A phenylalanine on a loop was the most distinctive residue of this site on uracil-DNA glycosylase from Chlamydia muridarum, offering an aromatic ring amid prolines, serines and charged side chains. The binder was a 90-residue minibinder. Every structure and every effect on binding described here was computed, not measured.

Target sequence: MHEAFTIEQLPQSWQEQLKDEWSQPYWSQLLTFLKSEYANATVYPKKEHVFSALRSTPFDQVKVVILGQDPYHGEGQAHGLSFSVPKGQALPPSLRNIFQELQADLGIRNETGCLQTWADQGVLLLNTVLTVRAGEAFSHAGRGWEHFTDAIVTKLIQNRTHIIFVLWGSAARKKCDLLFQTKHQHAILACPHPSPLAAHRGFFGCCHFSKINYLLKKQGKPMINWKIA

Starting binder sequence: KSLYDTDGDTPEEKELRKEIRALLKLVEKLRKKLKKMGDKKDTKEAKRMKADVKEMLVMVKYMEREGGNEDVKEAVKDAKIAVKNLLKKF

The predicted pose of the binder on its target:
Amino acid sequence: MHEAFTIEQLPQSWQEQLKDEWSQPYWSQLLTFLKSEYANATVYPKKEHVFSALRSTPFDQVKVVILGQDPYHGEGQAHGLSFSVPKGQALPPSLRNIFQELQADLGIRNETGCLQTWADQGVLLLNTVLTVRAGEAFSHAGRGWEHFTDAIVTKLIQNRTHIIFVLWGSAARKKCDLLFQTKHQHAILACPHPSPLAAHRGFFGCCHFSKINYLLKKQGKPMINWKIA
Amino acid sequence: KSLYDTDGDTPEEKELRKEIRALLKLVEKLRKKLKKMGDKKDTKEAKRMKADVKEMLVMVKYMEREGGNEDVKEAVKDAKIAVKNLLKKF
């Protein structure tokens, strides 16, 4: 009976940053749409996982942002972290390519696609759209999620410094370019998307994992341990 | 006029044409590779290729959402058909 989409589901530091979003017209419209979708269709991820990225990486702990588009639409795949799949799931093609680049860049081989330990270390694994109807990519686009995730990125840009924004592909770059319209103190690492469509056009060889750790070290912050298990 | 830049294109439309060209090249490469595999579409390699093509279809659906002028929209539609036709071969 409890509402899964309440401000109280978030860490306190996110609650402070996002408090004005819950009263916006787009938010009530989104909730009405989502209630109908969860009641009448299969929606991924499960309600309790929709805010997993924000719960795993509180606002004041964010060091790195990796943007995804929308959740995986296959059974058992999406669990609230961009690109991530639960333990035991086959690696989707983009995640396979991410791990291939990680191996080339740092010599790290990962067996599980569950990226929870990255999130626990300050990597915000955020999709632009946080839900999807099963089997129907982008089926929840344009319903209000983009306003909510724009607010998330905007608060990081405005109220934090020296965050590393990792922008894979034109969609991620476009979202952030619209929000980075003034001078800022953040780092931007951009390249083509890890999907099979784009990875050979410059995702492979981007070396973003080592570059992130170089930047964190210069900031005096703990580096990310990209090794899982 | 379909896949090449024109003076009337926005920067976004120029980038989308580049993505469509890259996609069509990849579709042809995978079509040839799948043809060489013959009836071995249940192998681990064939299943990985099928997953790749499904993800390419997701990216084409994103291209459709970006829109563009009528020539760009037609090119995206043709690219979507090409990806779907490749997927059917699995």

That phenylalanine, target F138, lay against V58, K61, Y62 and R65 of the binder's second helix. The same helix ran across target P93, S94 and R96 and along the loop holding S195, P196 and L197, while the first helix reached target S170, L197 and R201. Each mutant was made from, and compared with, the baseline, meaning the best design up to that point.

The first mutant, D52->S, replaced a second-helix aspartate that formed a salt bridge with target R96 and rested against target P196. The edit was predicted to render the binder far less potent at binding the target. No reliable bound arrangement emerged, so the serine's contacts were unknown. A short, neutral side chain cannot balance an arginine's charge, which made the lost salt bridge a likely cause.

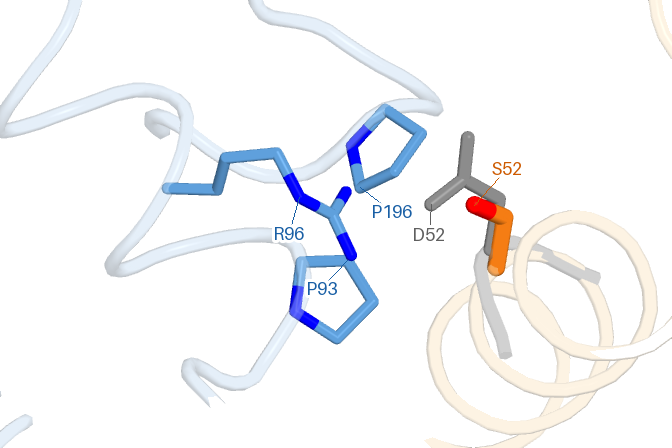
D52->S with target P93, R96 and P196, showing the old side chain in gray, the new one in orange and the target's residues in blue. These views use one predicted model apiece and draw its polar contacts as dashes; the description keeps to bonds found in a majority of the models.

A51->I enlarged the neighbouring binder alanine, whose methyl group sat against target P93. Per the model, the edit probably impaired recognition of the target severely. The binder could no longer be placed with confidence. The helix seemed to pass too close to the proline to admit a bulky, branched side chain.

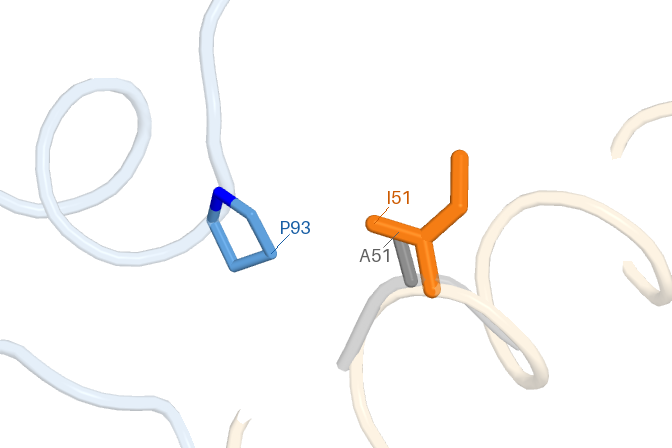
A51->I with target P93.

A51->S gave that same alanine, facing target P93, a hydroxyl group. The variant was scored, and the predicted verdict was inconsequential, so the baseline kept A51. The serine only grazed the proline. Taken with the isoleucine result, this suggested that small size mattered more here than hydrophobic character.

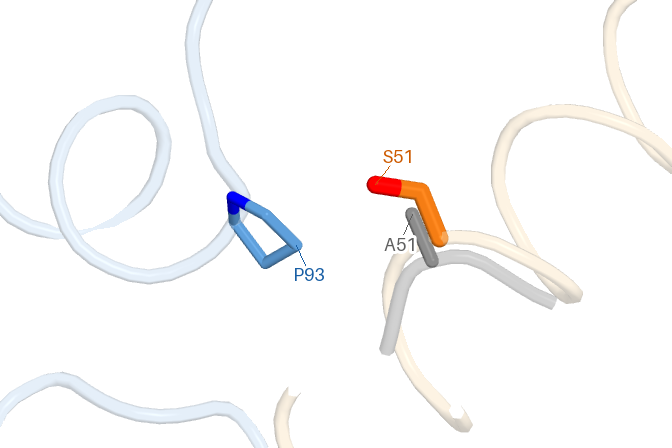
A51->S with target P93.

D52->Y put an aromatic ring in place of the binder aspartate that paired with target R96 and touched target P196. In the prediction, this made the binder much less potent, and no trustworthy complex was found. A small and a large neutral residue had now fared alike, pointing to the missing negative charge, although tyrosine may also have crowded the site.

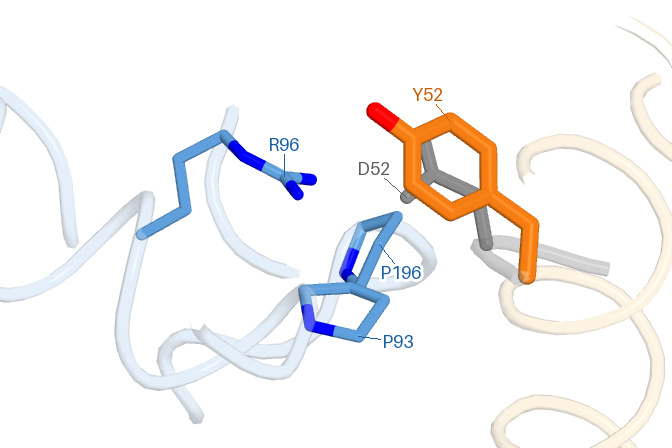
D52->Y with target P93, R96 and P196.

M59->D exchanged a second-helix methionine, which lay against target H193, S195 and L197, for a short acid. According to the model, the edit probably enhanced recognition of the target, and it entered the baseline. The aspartate kept only the contact with L197. Elsewhere, binder E55 stopped packing against target S94, and binder K18 came near the like-charged target R201. These contacts did not explain the gain, though a compact polar group may have suited the serine and histidine of this loop.

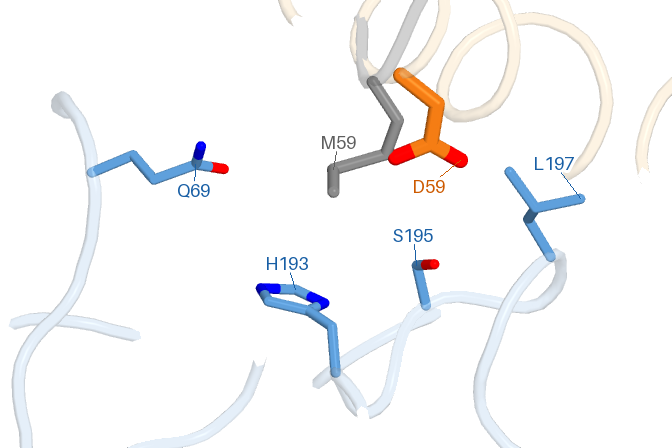
M59->D with target Q69, H193, S195 and L197.

E19->A/L26->E/E55->R altered two helices at once. On the first, E19 had brushed target S170 and L197, and L26 had brushed target P196 and L197. On the second, E55 had nestled among target P93, S195 and P196 and hydrogen-bonded to both the backbone and the side chain of target S94. The computed verdict on this variant was strongly detrimental, and its position on the target was uncertain. Arginine could not accept hydrogen bonds as the glutamate had, making E55->R a plausible culprit, but its effect was not separated from those of the other edits.

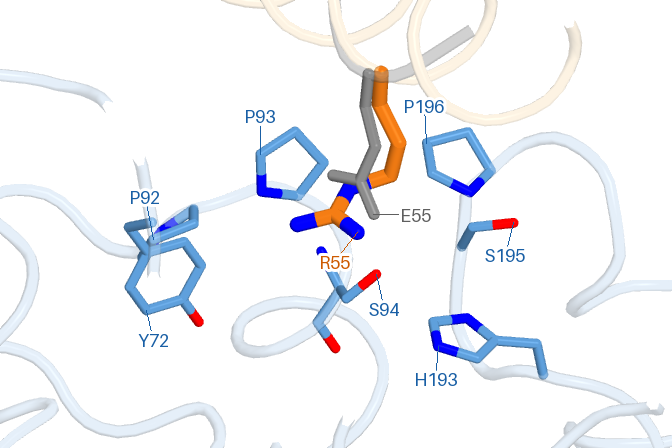
E55->R, with the mutant laid onto the earlier design's pose, among target residues including P93, S94, S195 and P196.

N85->H changed a third-helix asparagine that had no lasting contact with the target. It was predicted to leave the binder neither more nor less potent, and it was not kept. The histidine made no lasting contact either, presumably because the position lay outside the interface.

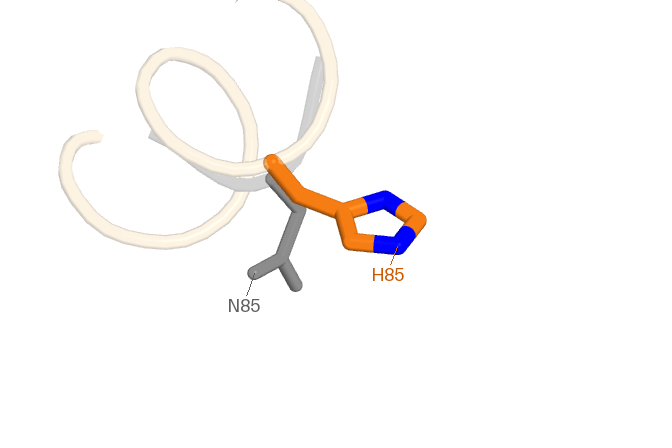
N85->H, with no target residue close enough to be drawn.

D59->I swapped the binder's recently acquired aspartate, which touched target L197, for a hydrophobic residue. The model indicated that recognition of the target was probably greatly impaired, and it gave no dependable placement. Since methionine had been accommodated here, hydrophobicity alone was an unlikely explanation. Isoleucine branches right beside the backbone and may have been too rigid and wide for a space that accepted a flexible chain or a small acid.

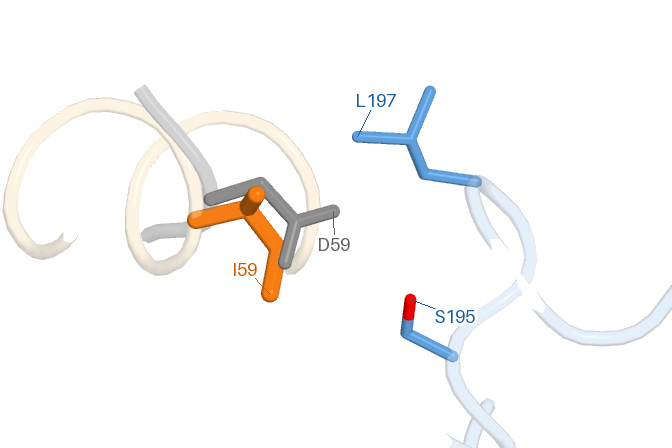
D59->I with target S195 and L197.

R48->E reversed the charge of a second-helix arginine that leaned on target R96, positive against positive. Once scored, the variant was predicted to be inconsequential, and R48 stayed. The glutamate made only glancing contact with R96 and formed no salt bridge. Relief of the repulsion may have been offset by lost packing, or the position may have been too exposed to water for its charge to matter much.

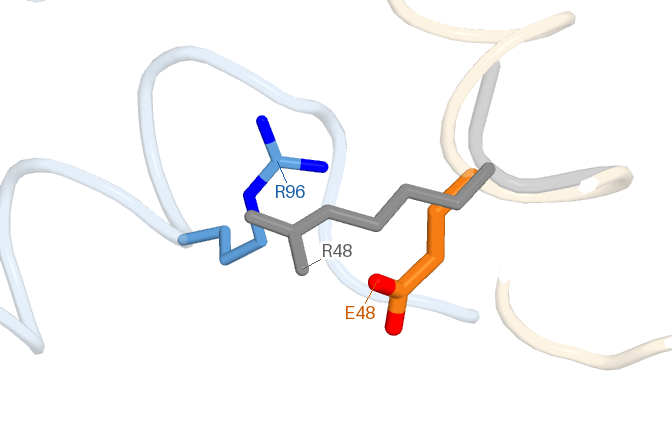
R48->E with target R96.

D52->Q/Y62->V/E66->D spanned much of the second helix. D52 had paired with target R96 and touched P196, Y62 had packed against target F138 and A171 and hydrogen-bonded to S170, and E66 had formed a salt bridge with target K174. Together the edits rendered the modelled binder far less potent, with no convincing bound structure. Neutralising position 52 might have been enough, given the earlier mutants there, but the shorter side chains at 62 and 66 could also have contributed.

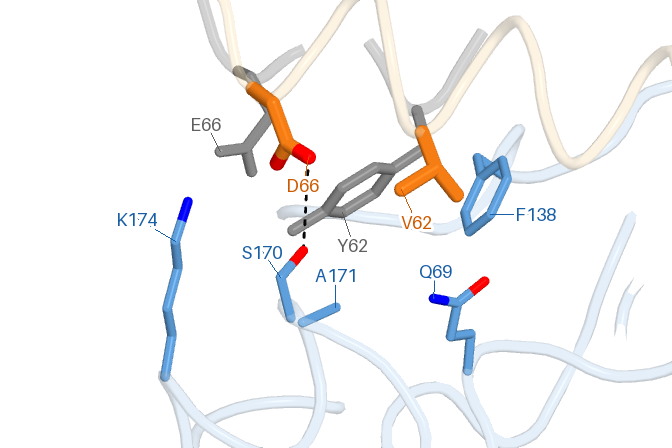
Y62->V/E66->D with target Q69, F138, S170, A171 and K174.

L23->D/R48->K/Y62->R replaced the binder leucine resting on target L197, the arginine beside target R96, and the tyrosine that met target F138, S170 and A171. Per the model, the combination probably impaired recognition of the target to a large degree. The new contacts could not be established. Lysine preserved the charge at a position that had already tolerated reversal, so suspicion fell more on the acid facing a target leucine, or on the new arginine near target K174. Neither was tested alone.

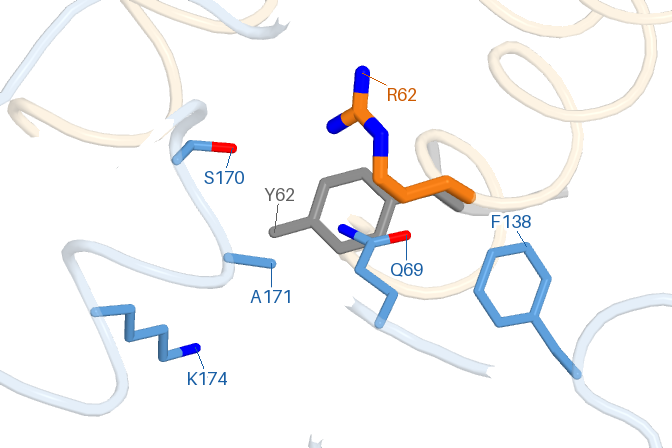
Y62->R with target Q69, F138, S170, A171 and K174.

L26->D/E55->D/Y62->E introduced two acids and shortened another. Binder L26 had lightly touched target P196 and L197, E55 had hydrogen-bonded to target S94 between the prolines, and Y62 had lain against target F138 and A171 while bonding to S170. The predicted verdict was heavily detrimental, and the binder found no well-defined seat. Aspartate at 55 may have fallen short of S94, and charges beside nonpolar target residues may have been costly to strip of water. The blame could not be divided among the edits.

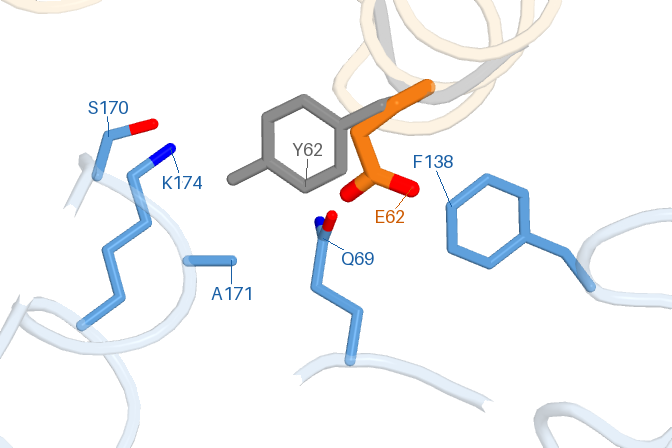
Y62->E, with the mutant laid onto the earlier design's pose, beside target Q69, F138, S170, A171 and K174.

K44->P replaced a second-helix lysine that made no consistent contact with the target. The edit was predicted to render the binder far less potent, and no credible complex resulted. Proline lacks the backbone amide hydrogen that a helix needs, so it probably distorted the helix carrying most of the interface.

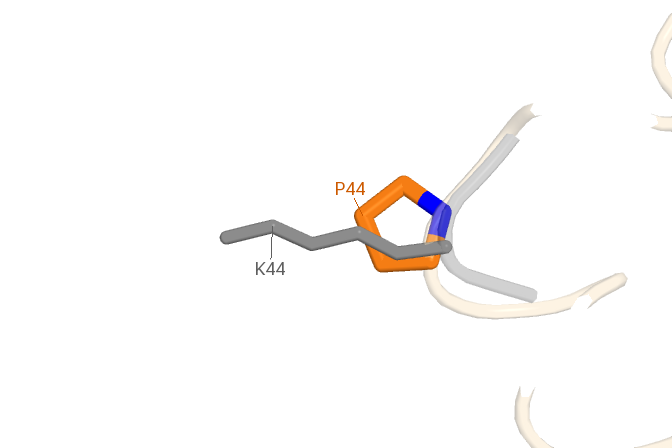
K44->P, with no target residue near enough to be drawn.

Y62->Q changed only the binder tyrosine that packed against target F138 and A171 and hydrogen-bonded to target S170. By the model's account, it probably enhanced recognition of the target, and it joined D59 in the baseline. The glutamine retained the contact with F138. Binder D59 gained a hydrogen bond to target S195 and binder E55 packed against target S94 again, while binder E66 lost its salt bridge with target K174. A slimmer, uncharged side chain may have let the helix settle more favorably against the two serines.

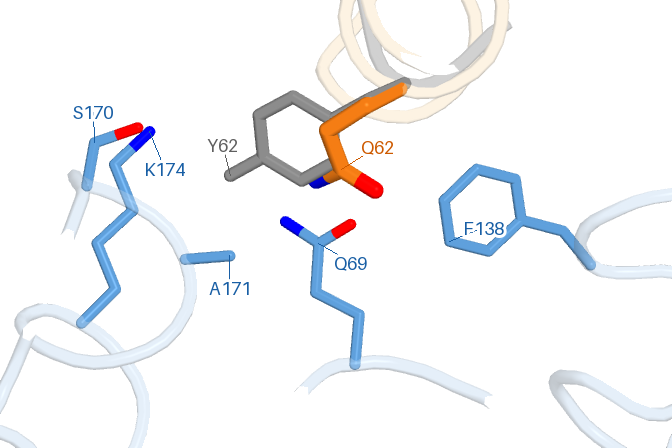
Y62->Q with target Q69, F138, S170, A171 and K174.

L23->A/K61->M/D78->E placed an edit in each helix. Binder L23 had rested on target L197 and K61 on target F138, whereas D78 had no persistent partner on the target. The variant was scored, the computed verdict was beneficial, and all three edits were carried forward. A23 still touched L197, and binder L26 now packed there too. M61 lay across both target A137 and F138, and E78 stayed out of the interface. Methionine plausibly suited that nonpolar patch better than lysine, and alanine may have let the first helix approach L197 more closely, but no single edit could be credited.

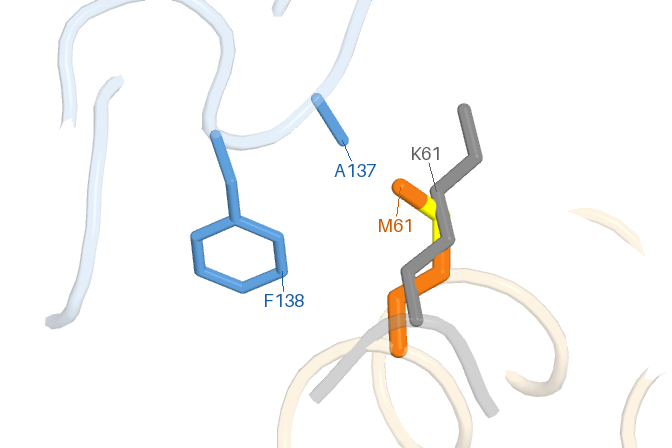
K61->M with target A137 and F138.

N85->H was tried again on this new baseline, where the asparagine still had no regular contact with the target. The prediction made the binder neither more nor less potent, and the edit was left out. The histidine likewise found no steady partner, consistent with a position away from the binding face.

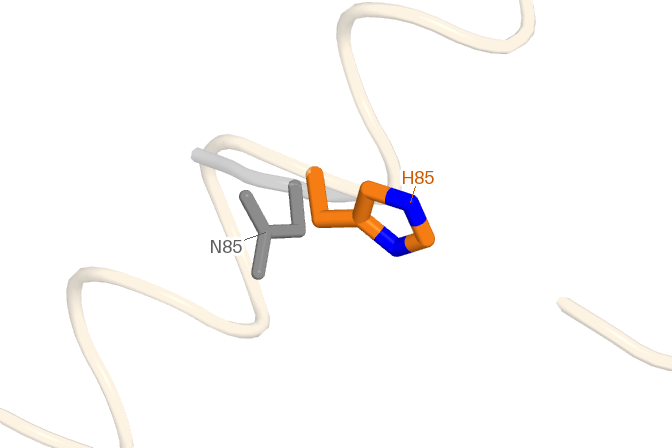
N85->H on the updated baseline, with no target residue close enough to be drawn.

The best design overall carried L23->A/M59->D/K61->M/Y62->Q/D78->E. It was predicted to be a far better binder than the starting design, and its interface was modelled with confidence.

Final binder sequence: KSLYDTDGDTPEEKELRKEIRAALKLVEKLRKKLKKMGDKKDTKEAKRMKADVKEMLVDVMQMEREGGNEDVKEAVKEAKIAVKNLLKKF

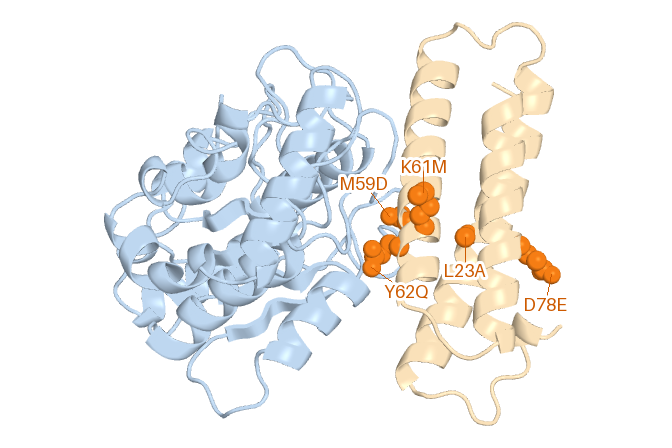
The whole final complex, with the target in pale blue, the binder in pale orange and the side chains that differ from the start as orange spheres.

The predictions favored an unbroken second helix presenting acids to the polar part of the site. Binder D52, paired with target R96, had the most direct support. E55 hydrogen-bonded to target S94 and appeared worth keeping, although it was only ever changed in combination. Position 51 called for a small residue against target P93. At 59, aspartate was preferred to methionine and ended up hydrogen-bonded to target S195.

Around target F138, the favored design used uncharged side chains at binder positions 58, 61 and 62, with R65 alongside. V58 and M61 also covered target A137, and Q62 reached target Q69 and A171. Nonpolar A23 and L26 of the first helix met target L197. At the margins, binder E15 formed a salt bridge with target R201 and binder E66 hydrogen-bonded to target S170, though neither contact was tested alone. Positions 48 and 85 were indifferent to the single edits tried.

The predictions argued against removing the charge at 52, placing a bulky branched residue at 51 or 59, and putting proline in the second helix, even away from the target. With less certainty, because those edits came in groups, they also disfavored acids at 23 and 26, a shortened or charge-reversed side chain at 55, and valine or a charged residue at 62.